Student: Which surface of the target does the binder cover? The target is a Ner winged helix-turn-helix DNA-binding domain-containing protein from Candidatus Manganitrophaceae, possibly just one domain of it.

Target sequence: MHKSFSQKKRERGLKICFELKRRGWTQTRIARSLGVTQSAVHQIIFNRARSKRIRNFIASILQKEVTEIWRDRAKHFYH

Starting 83-residue minibinder: MTELEREERRLRREAREVVREFERRPGSAELRSRMARLVIRAYLHEVEARRQNGGRETPEVKRAGDLFDALAGANQRMLAASR

The predicted pose of the binder on its target:
């Protein structure tokens, strides 16, 4: 069965949430600590928005390289 | 000296110590954990600096952000070197 890019992003996002929560970092706690909305944190975790700085914060909690956590889709070219 | 300046000094000192020790003990899980905690503290330090500066991008806030960026980069390099 072929998984779409959106399905893979959802699965990766769920794994990130699990690993963060296991380390005591809920999305609410991250949002409160960083002074951003929970929606913004959610969008970044599920790769629907990008923030180098928040990605680095999460990567530090997980002790992983950013590229191990998120796989970005190649940019689309506009005509 | 303000609490922000004191925290910045602590972050810089502790980060230098971790980097120095990593050269002696590359691959140390303890040192990777220490750097990771410093990166987290550096972001929170920048958030506090921005709050105390009324949300403005003052030189103090910029300096805090640059510190976070430097530590985040060092952390990623230490993780890559440990593979």
């Amino acid at each position: 069965m072929h998984k779409s890019f959106s399905q893979k992003k959802r699965e990766r996002g769920l794994k990130i949430c699990f690993e963060l929560k296991r380390r005591g970092w809920t999305q609410t706690r991250i949002a409160r600590s960083l002074g951003v909305t929970q929606s913004a944190v959610h969008q970044i975790i599920f790769n629907r928005a990008r923030s180098k700085r928040i990605r680095n914060f999460i990567a530090s909690i997980l002790q992983k390289e950013v590229t191990e956590i998120w796989r970005d889709r190649a940019k689309h070219f506009y005509h | 000296m303000t609490e922000l300046e004191r925290e910045e000094r602590r972050l810089r000192r502790e980060a230098r110590e971790v980097v120095r020790e990593f050269e002696r003990r590359p691959g140390s899980a303890e040192l990777r954990s220490r750097m990771a905690r410093l990166v987290i503290r550096a972001y929170l330090h920048e958030v506090e600096a921005r709050r105390q500066n009324g949300g403005r991008e003052t030189p103090e806030v910029k300096r805090a952000g640059d510190l976070f960026d430097a530590l985040a980069g060092a952390n990623q390099r230490m993780l890559a070197a440990s593979r």

Tutor: The binder's second and third helices cover the target's helical stretch from Arg53 to Ile61, the adjoining Gln63 to Val66, and nearby Ser33 and Leu34. All structures and binding effects here are computed, not measured. Each round mutates the current lead, initially the starting design, and only an improvement replaces it.

Student: Is mutating the binder's Val39 to Ile a predicted upgrade or downgrade?

Tutor: A large downgrade. Val39, in the second helix, rests against the target's Ser60, and the variant has no reliable docked arrangement. Isoleucine adds just one carbon, so space here is probably tight.

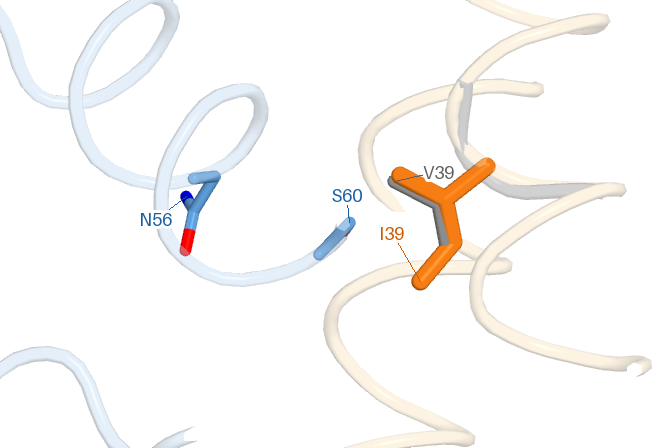
Val39 to Ile, overlaid on the earlier pose near the target's Asn56 and Ser60, with the old side chain gray, the new one orange and target residues blue. These views use one predicted model apiece and draw its polar contacts as dashes; the discussion ignores those that don't recur across predictions.

Student: Is the target predicted to be bound less tightly after the binder's Ala36 to Gln?

Tutor: Yes, much less tightly. Ala36, a turn earlier, sits against the target's Ser60 and Gln63. With glutamine the binder's placement becomes uncertain, perhaps because the longer side chain cannot fit between the helices.

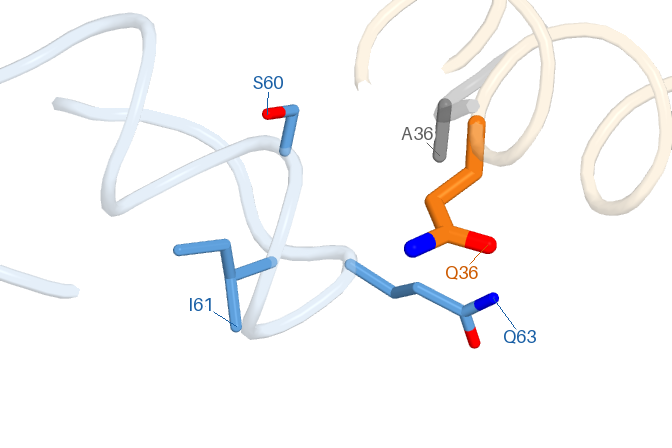
Ala36 to Gln beside the target's Ser60, Ile61 and Gln63.

Student: Does the binder's Gln76 to Ile push predicted affinity up or down?

Tutor: Down, sharply. Gln76, in the third helix, hydrogen-bonds to the backbone of the target's Lys64 and Val66 and touches Glu65 and Val66. Isoleucine's side chain cannot form hydrogen bonds, which may be why no convincing complex emerges.

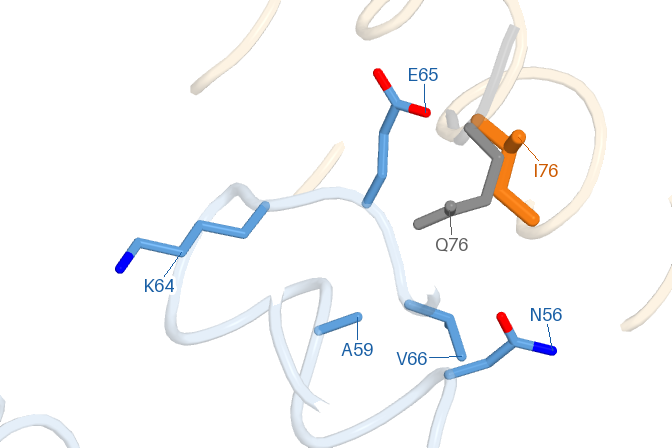
Gln76 to Ile, overlaid on the earlier pose near the target's Asn56, Ala59 and Lys64 to Val66.

Student: Is the binder's Ala36 to Gly bad news for modelled binding?

Tutor: No, it's good news, and this becomes the current lead. Glycine only grazes the target's Ser60 and Gln63, where alanine nestled, but the binder's Arg32 gains a backbone hydrogen bond with Gln63. Removing the methyl group may let the helix settle closer.

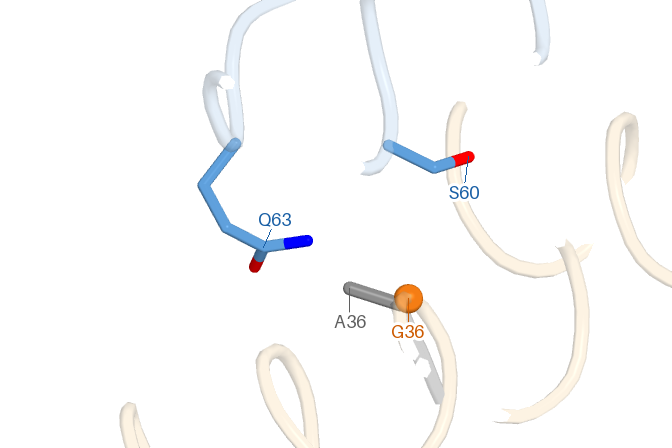
Ala36 to Gly beside the target's Ser60 and Gln63.

Student: Would Val39 to Lys, Ile40 to Ser and Gln76 to Asn together strengthen the binder's predicted grip?

Tutor: No, they weaken it greatly, leaving no dependable pose. Lysine crowds a charge toward the target's Ser60, serine gives up Ile40's hydrophobic fit with the target's Trp25, Phe57 and Ile61, and asparagine shortens the reach to the target's backbone. Any of these could be responsible.

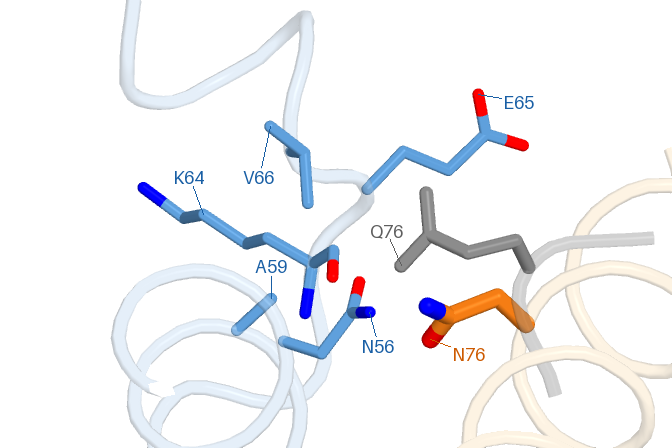
Gln76 to Asn beside the target's Asn56, Ala59 and Lys64 to Val66.

Student: Is the binder's Leu79 to Phe an expected upgrade or downgrade?

Tutor: A downgrade. Leu79, late in the third helix, lies against the target's Gln63 and Lys64. Phenylalanine also reaches Glu65, but the binder's Arg32 loses its hydrogen bond with Gln63. The ring may nudge the binder out of position.

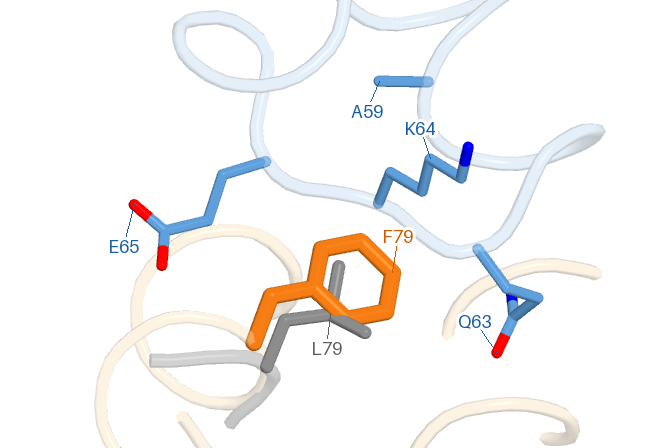
Leu79 to Phe beside the target's Ala59, Gln63, Lys64 and Glu65.

Student: Should we expect looser binding after the binder's Leu44 to Pro, Val47 to Tyr and Phe68 to Glu?

Tutor: Yes, far looser, with no trustworthy placement. These residues touched the target's Ser33, its Leu34, and its Arg53 and Asn56, respectively. Proline disrupts helices, tyrosine adds bulk and glutamate swaps a ring for a charge, but their effects cannot be separated.

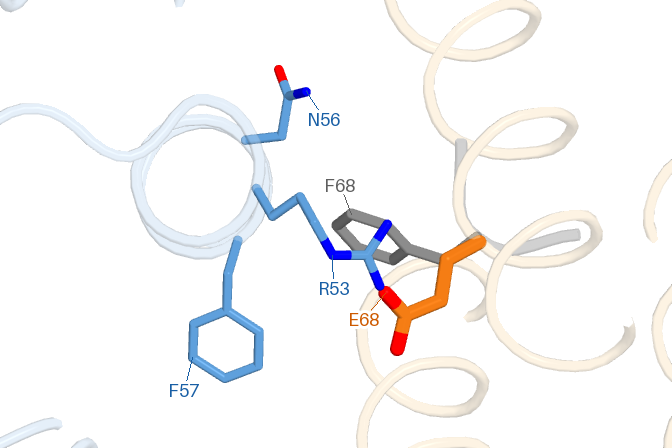
Phe68 to Glu, overlaid on the earlier pose near the target's Arg53, Asn56 and Phe57.

Student: Do the binder's Gly36 to Ala, Phe68 to Tyr and Asn75 to Leu move computed affinity up or down?

Tutor: Up, and all three pass into the current lead. The restored Ala36 touches the target's Gln63. Tyr68 keeps phenylalanine's contact with the target's Arg53, gives up Asn56, and hydrogen-bonds to the backbone of Arg53 and Phe57. Leu75 leans on the target's Ser60, where asparagine made a hydrogen bond.

The binder's Ser33 replaces its Arg32 as hydrogen-bond partner to Gln63, and its Leu79 now reaches the target's Glu65. No single mutation can take the credit.

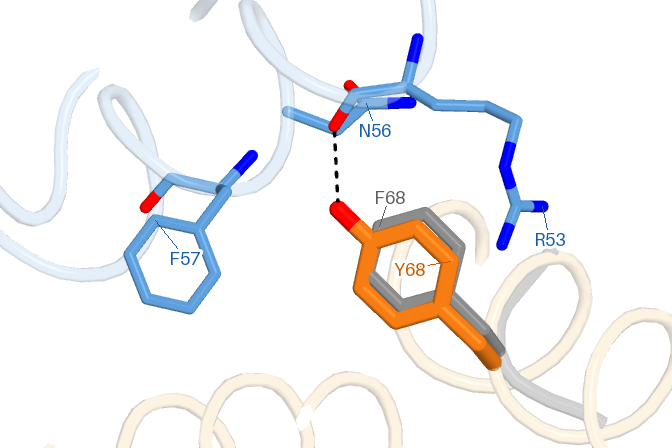
Phe68 to Tyr beside the target's Arg53, Asn56 and Phe57.

Student: Is the binder's Tyr43 to Phe bad news for predicted binding?

Tutor: Neither good nor bad, so Tyr43 stays. Either ring, in the second helix, sits against the target's Leu34, Arg53 and Phe57, suggesting that the hydroxyl adds little. The binder's Ile40 slips away from the target's Trp25 without evident cost.

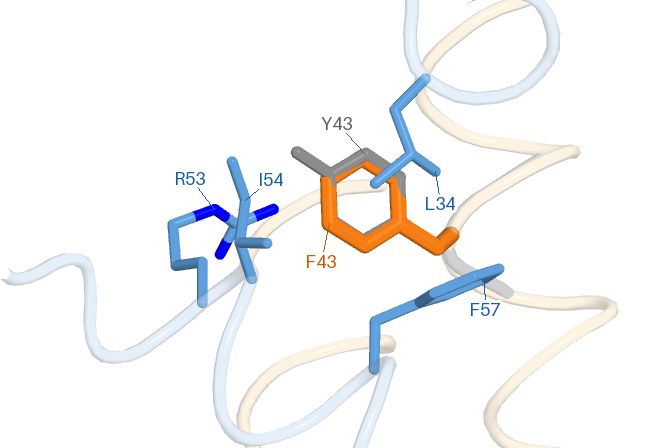
Tyr43 to Phe beside the target's Leu34, Arg53, Ile54 and Phe57.

Student: Would the binder's Leu79 to Ala strengthen the modelled grip?

Tutor: No, it weakens it severely, and the docking becomes unreliable. Leucine spans the target's Gln63, Lys64 and Glu65, and a lone methyl group is probably too short to cover that loop.

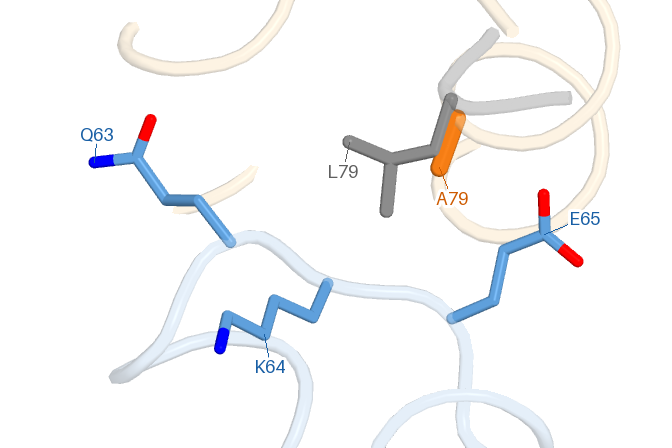
Leu79 to Ala beside the target's Gln63, Lys64 and Glu65.

Student: Is the binder's Tyr68 to Asn a predicted upgrade or downgrade?

Tutor: Neither; it's a sideways move, and Tyr68 stays. Asparagine loses tyrosine's backbone hydrogen bonds and makes no lasting contact with the target. However, the binder's Tyr43 gains a hydrogen bond and packing with the target's Asn56, and its Asp69 switches salt bridges from the target's Arg53 to Lys52. Its Ile40 loses the target's Trp25. The rearrangement may compensate for the missing ring.

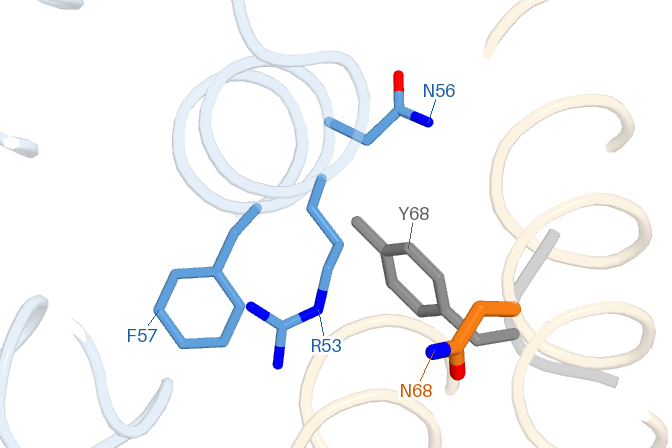
Tyr68 to Asn beside the target's Arg53, Asn56 and Phe57.

Student: Is the target expected to be held less tightly after the binder's Asp69 to Gln?

Tutor: Yes, less tightly. Asp69, in the third helix, forms a salt bridge with the target's Arg53, which neutral glutamine merely brushes. The binder's Ile40 again leaves the target's Trp25, but since that also happens in neutral rounds, the lost charge is the likelier cause.

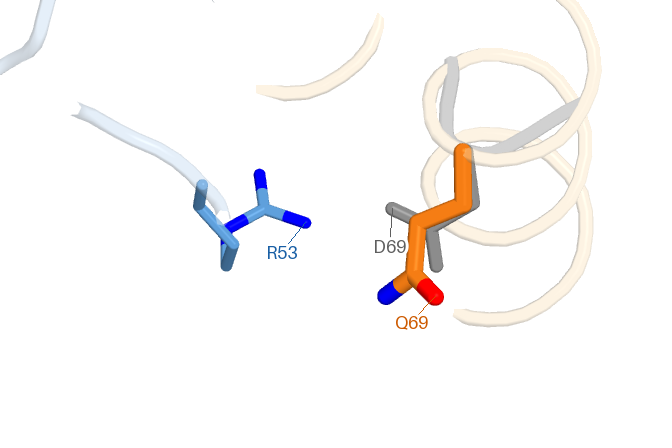
Asp69 to Gln beside the target's Arg53.

Student: Does the binder's Leu79 to Val send predicted affinity up or down?

Tutor: Far down, with no credible pose. Valine is hydrophobic too, but shorter and less comfortable in a helix. Taken with alanine and phenylalanine, this suggests that the target's Gln63 to Glu65 loop suits leucine's particular length and shape.

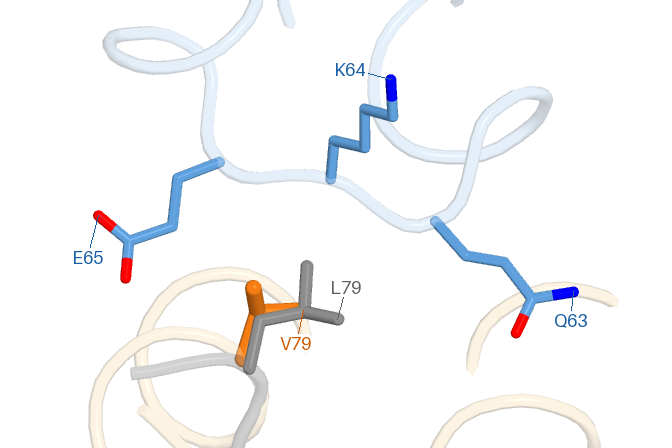
Leu79 to Val beside the target's Gln63, Lys64 and Glu65.

Student: Are the binder's Ile40 to Phe, Gln76 to Ser and Ala80 to Tyr bad news for computed binding?

Tutor: Yes, very bad news; the complex becomes doubtful. Phenylalanine may overfill the space by the target's Trp25, Phe57 and Ile61. Serine probably falls short of the backbone that Gln76 binds, and tyrosine adds bulk where Ala80 only skimmed the target's Glu65. The blame cannot be divided.

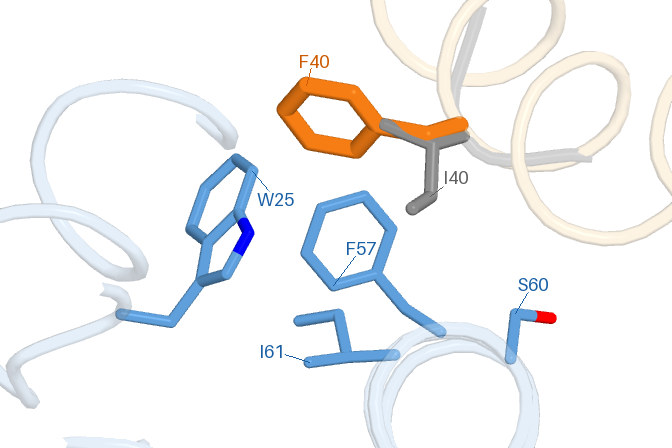
Ile40 to Phe, overlaid on the earlier pose near the target's Trp25, Phe57, Ser60 and Ile61.

Student: Would the binder's Tyr68 to Asp strengthen its predicted hold?

Tutor: No, it weakens it drastically, leaving no settled pose. Losing tyrosine's contacts with the target's Arg53 and Phe57 hardly explains this, because similarly sized asparagine is tolerated. Negative charge may be the trouble, despite the nearby arginine, perhaps because it sits next to the binder's own Asp69.

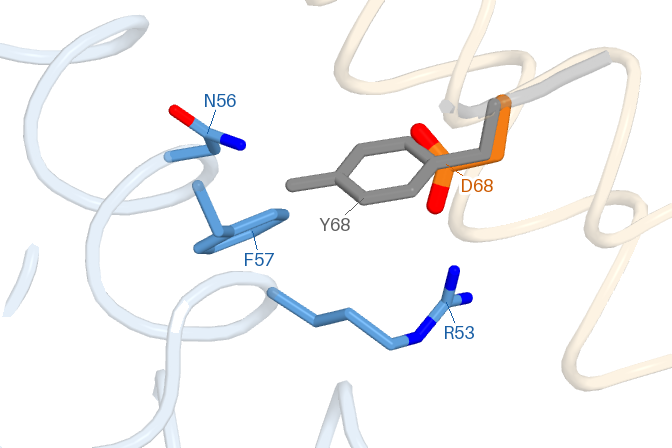
Tyr68 to Asp, overlaid on the earlier pose near the target's Arg53, Asn56 and Phe57.

Student: Do the binder's Val39 to Pro, Ala72 to Met and Gln76 to Glu make a modelled upgrade or downgrade?

Tutor: A major downgrade, with no clear docking. Proline could kink the helix facing the target's Ser60, and methionine could crowd the target's Asn56, where Ala72 rests. Glutamate cannot donate hydrogen bonds as glutamine does, and brings negative charge near the target's Glu65. All remain suspects.

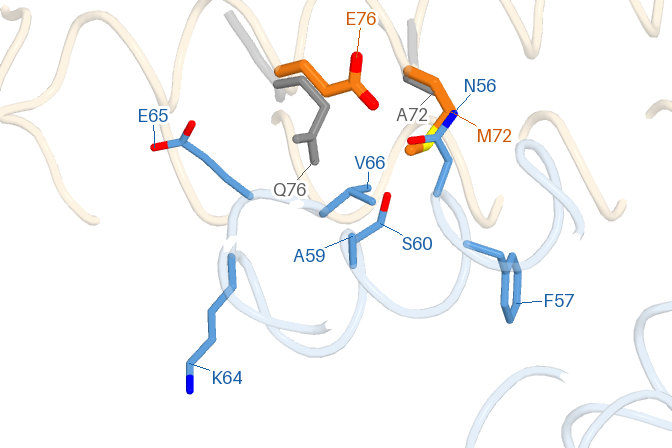
Gln76 to Glu and Ala72 to Met, overlaid on the earlier pose near the target's Asn56, Phe57, Ala59, Ser60 and Lys64 to Val66.

Student: Is binding predicted to loosen after the binder's Leu75 to Trp?

Tutor: Yes, greatly. Tryptophan extends leucine's contact with the target's Ser60 to Ala59 and Gln63, and the binder's Ala36 and Ile40 also meet Ser60. But the binder's Gln76 loses its hydrogen bond to the target's Lys64 and its contact with Glu65, while Ile40 leaves Trp25. The big ring seems to gain contacts by displacing more useful ones.

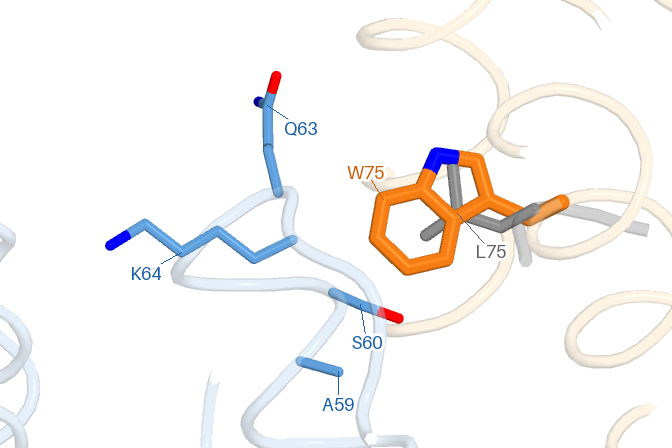
Leu75 to Trp beside the target's Ala59, Ser60, Gln63 and Lys64.

Student: Do the binder's Arg32 to Gln, Leu44 to Phe and Gln76 to Leu push expected affinity up or down?

Tutor: Steeply down, and the pose is uncertain. Arg32 had only slight contact with the target's Gln63, and Leu44 lay against the target's Ser33. Leucine at 76 forfeits the hydrogen bonds to the target's backbone, as isoleucine does, which could suffice, though the other mutations may contribute.

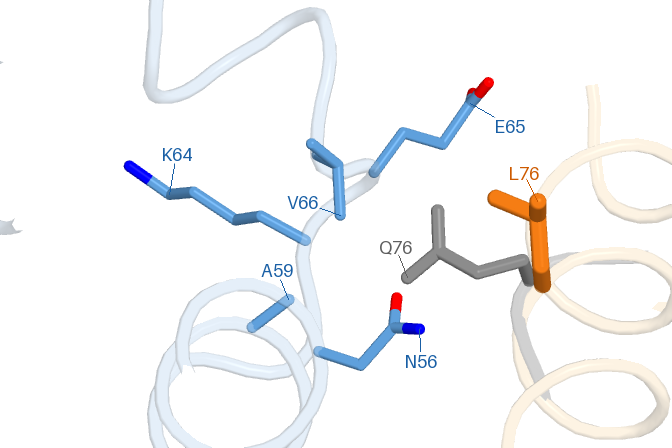
Gln76 to Leu, overlaid on the earlier pose near the target's Asn56, Ala59 and Lys64 to Val66.

Student: Which design comes out best overall?

Tutor: The one from round eight. With position 36 back to alanine, it differs from the start only by Phe68 to Tyr and Asn75 to Leu. Its predicted binding is far better than the starting design's, and its interface is modelled with confidence.

Final sequence: MTELEREERRLRREAREVVREFERRPGSAELRSRMARLVIRAYLHEVEARRQNGGRETPEVKRAGDLYDALAGALQRMLAASR

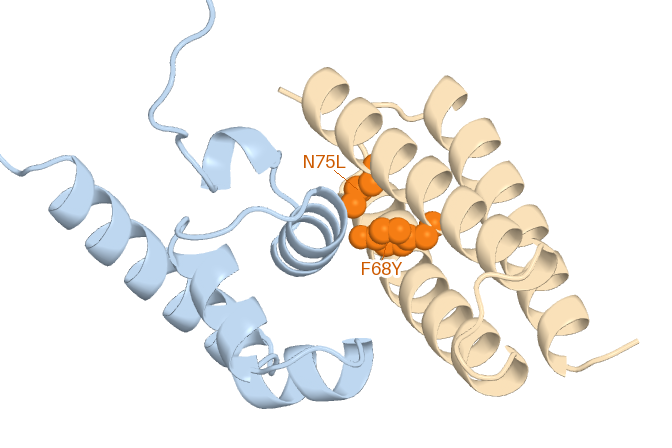
The final complex, with the target pale blue, the binder pale orange and side chains that differ from the start as orange spheres.

Student: What does this target want from a binder?

Tutor: The predictions favor a close fit around the target's Ser60 and Gln63, with alanine or glycine at binder position 36, valine at 39 and a moderate side chain such as leucine at 75. Along the target's Gln63 to Val66, they favor Gln76 for backbone hydrogen bonds and Leu79 for packing. By the target's Leu34, Arg53 and Phe57, they favor tyrosine or phenylalanine at 43, with Asp69 supplying a salt bridge. Position 68 accepts an aromatic ring or neutral asparagine.

The best design also keeps hydrophobic contacts through its Ile40, Leu44, Val47 and Ala72, and salt bridges from its Glu46 and Arg83 to the target's Arg53 and Glu65, though none is tested alone. The predictions argue against extra bulk at 36, 39 or 75, aspartate at 68, removing the charge at 69, and replacing Gln76 or Leu79.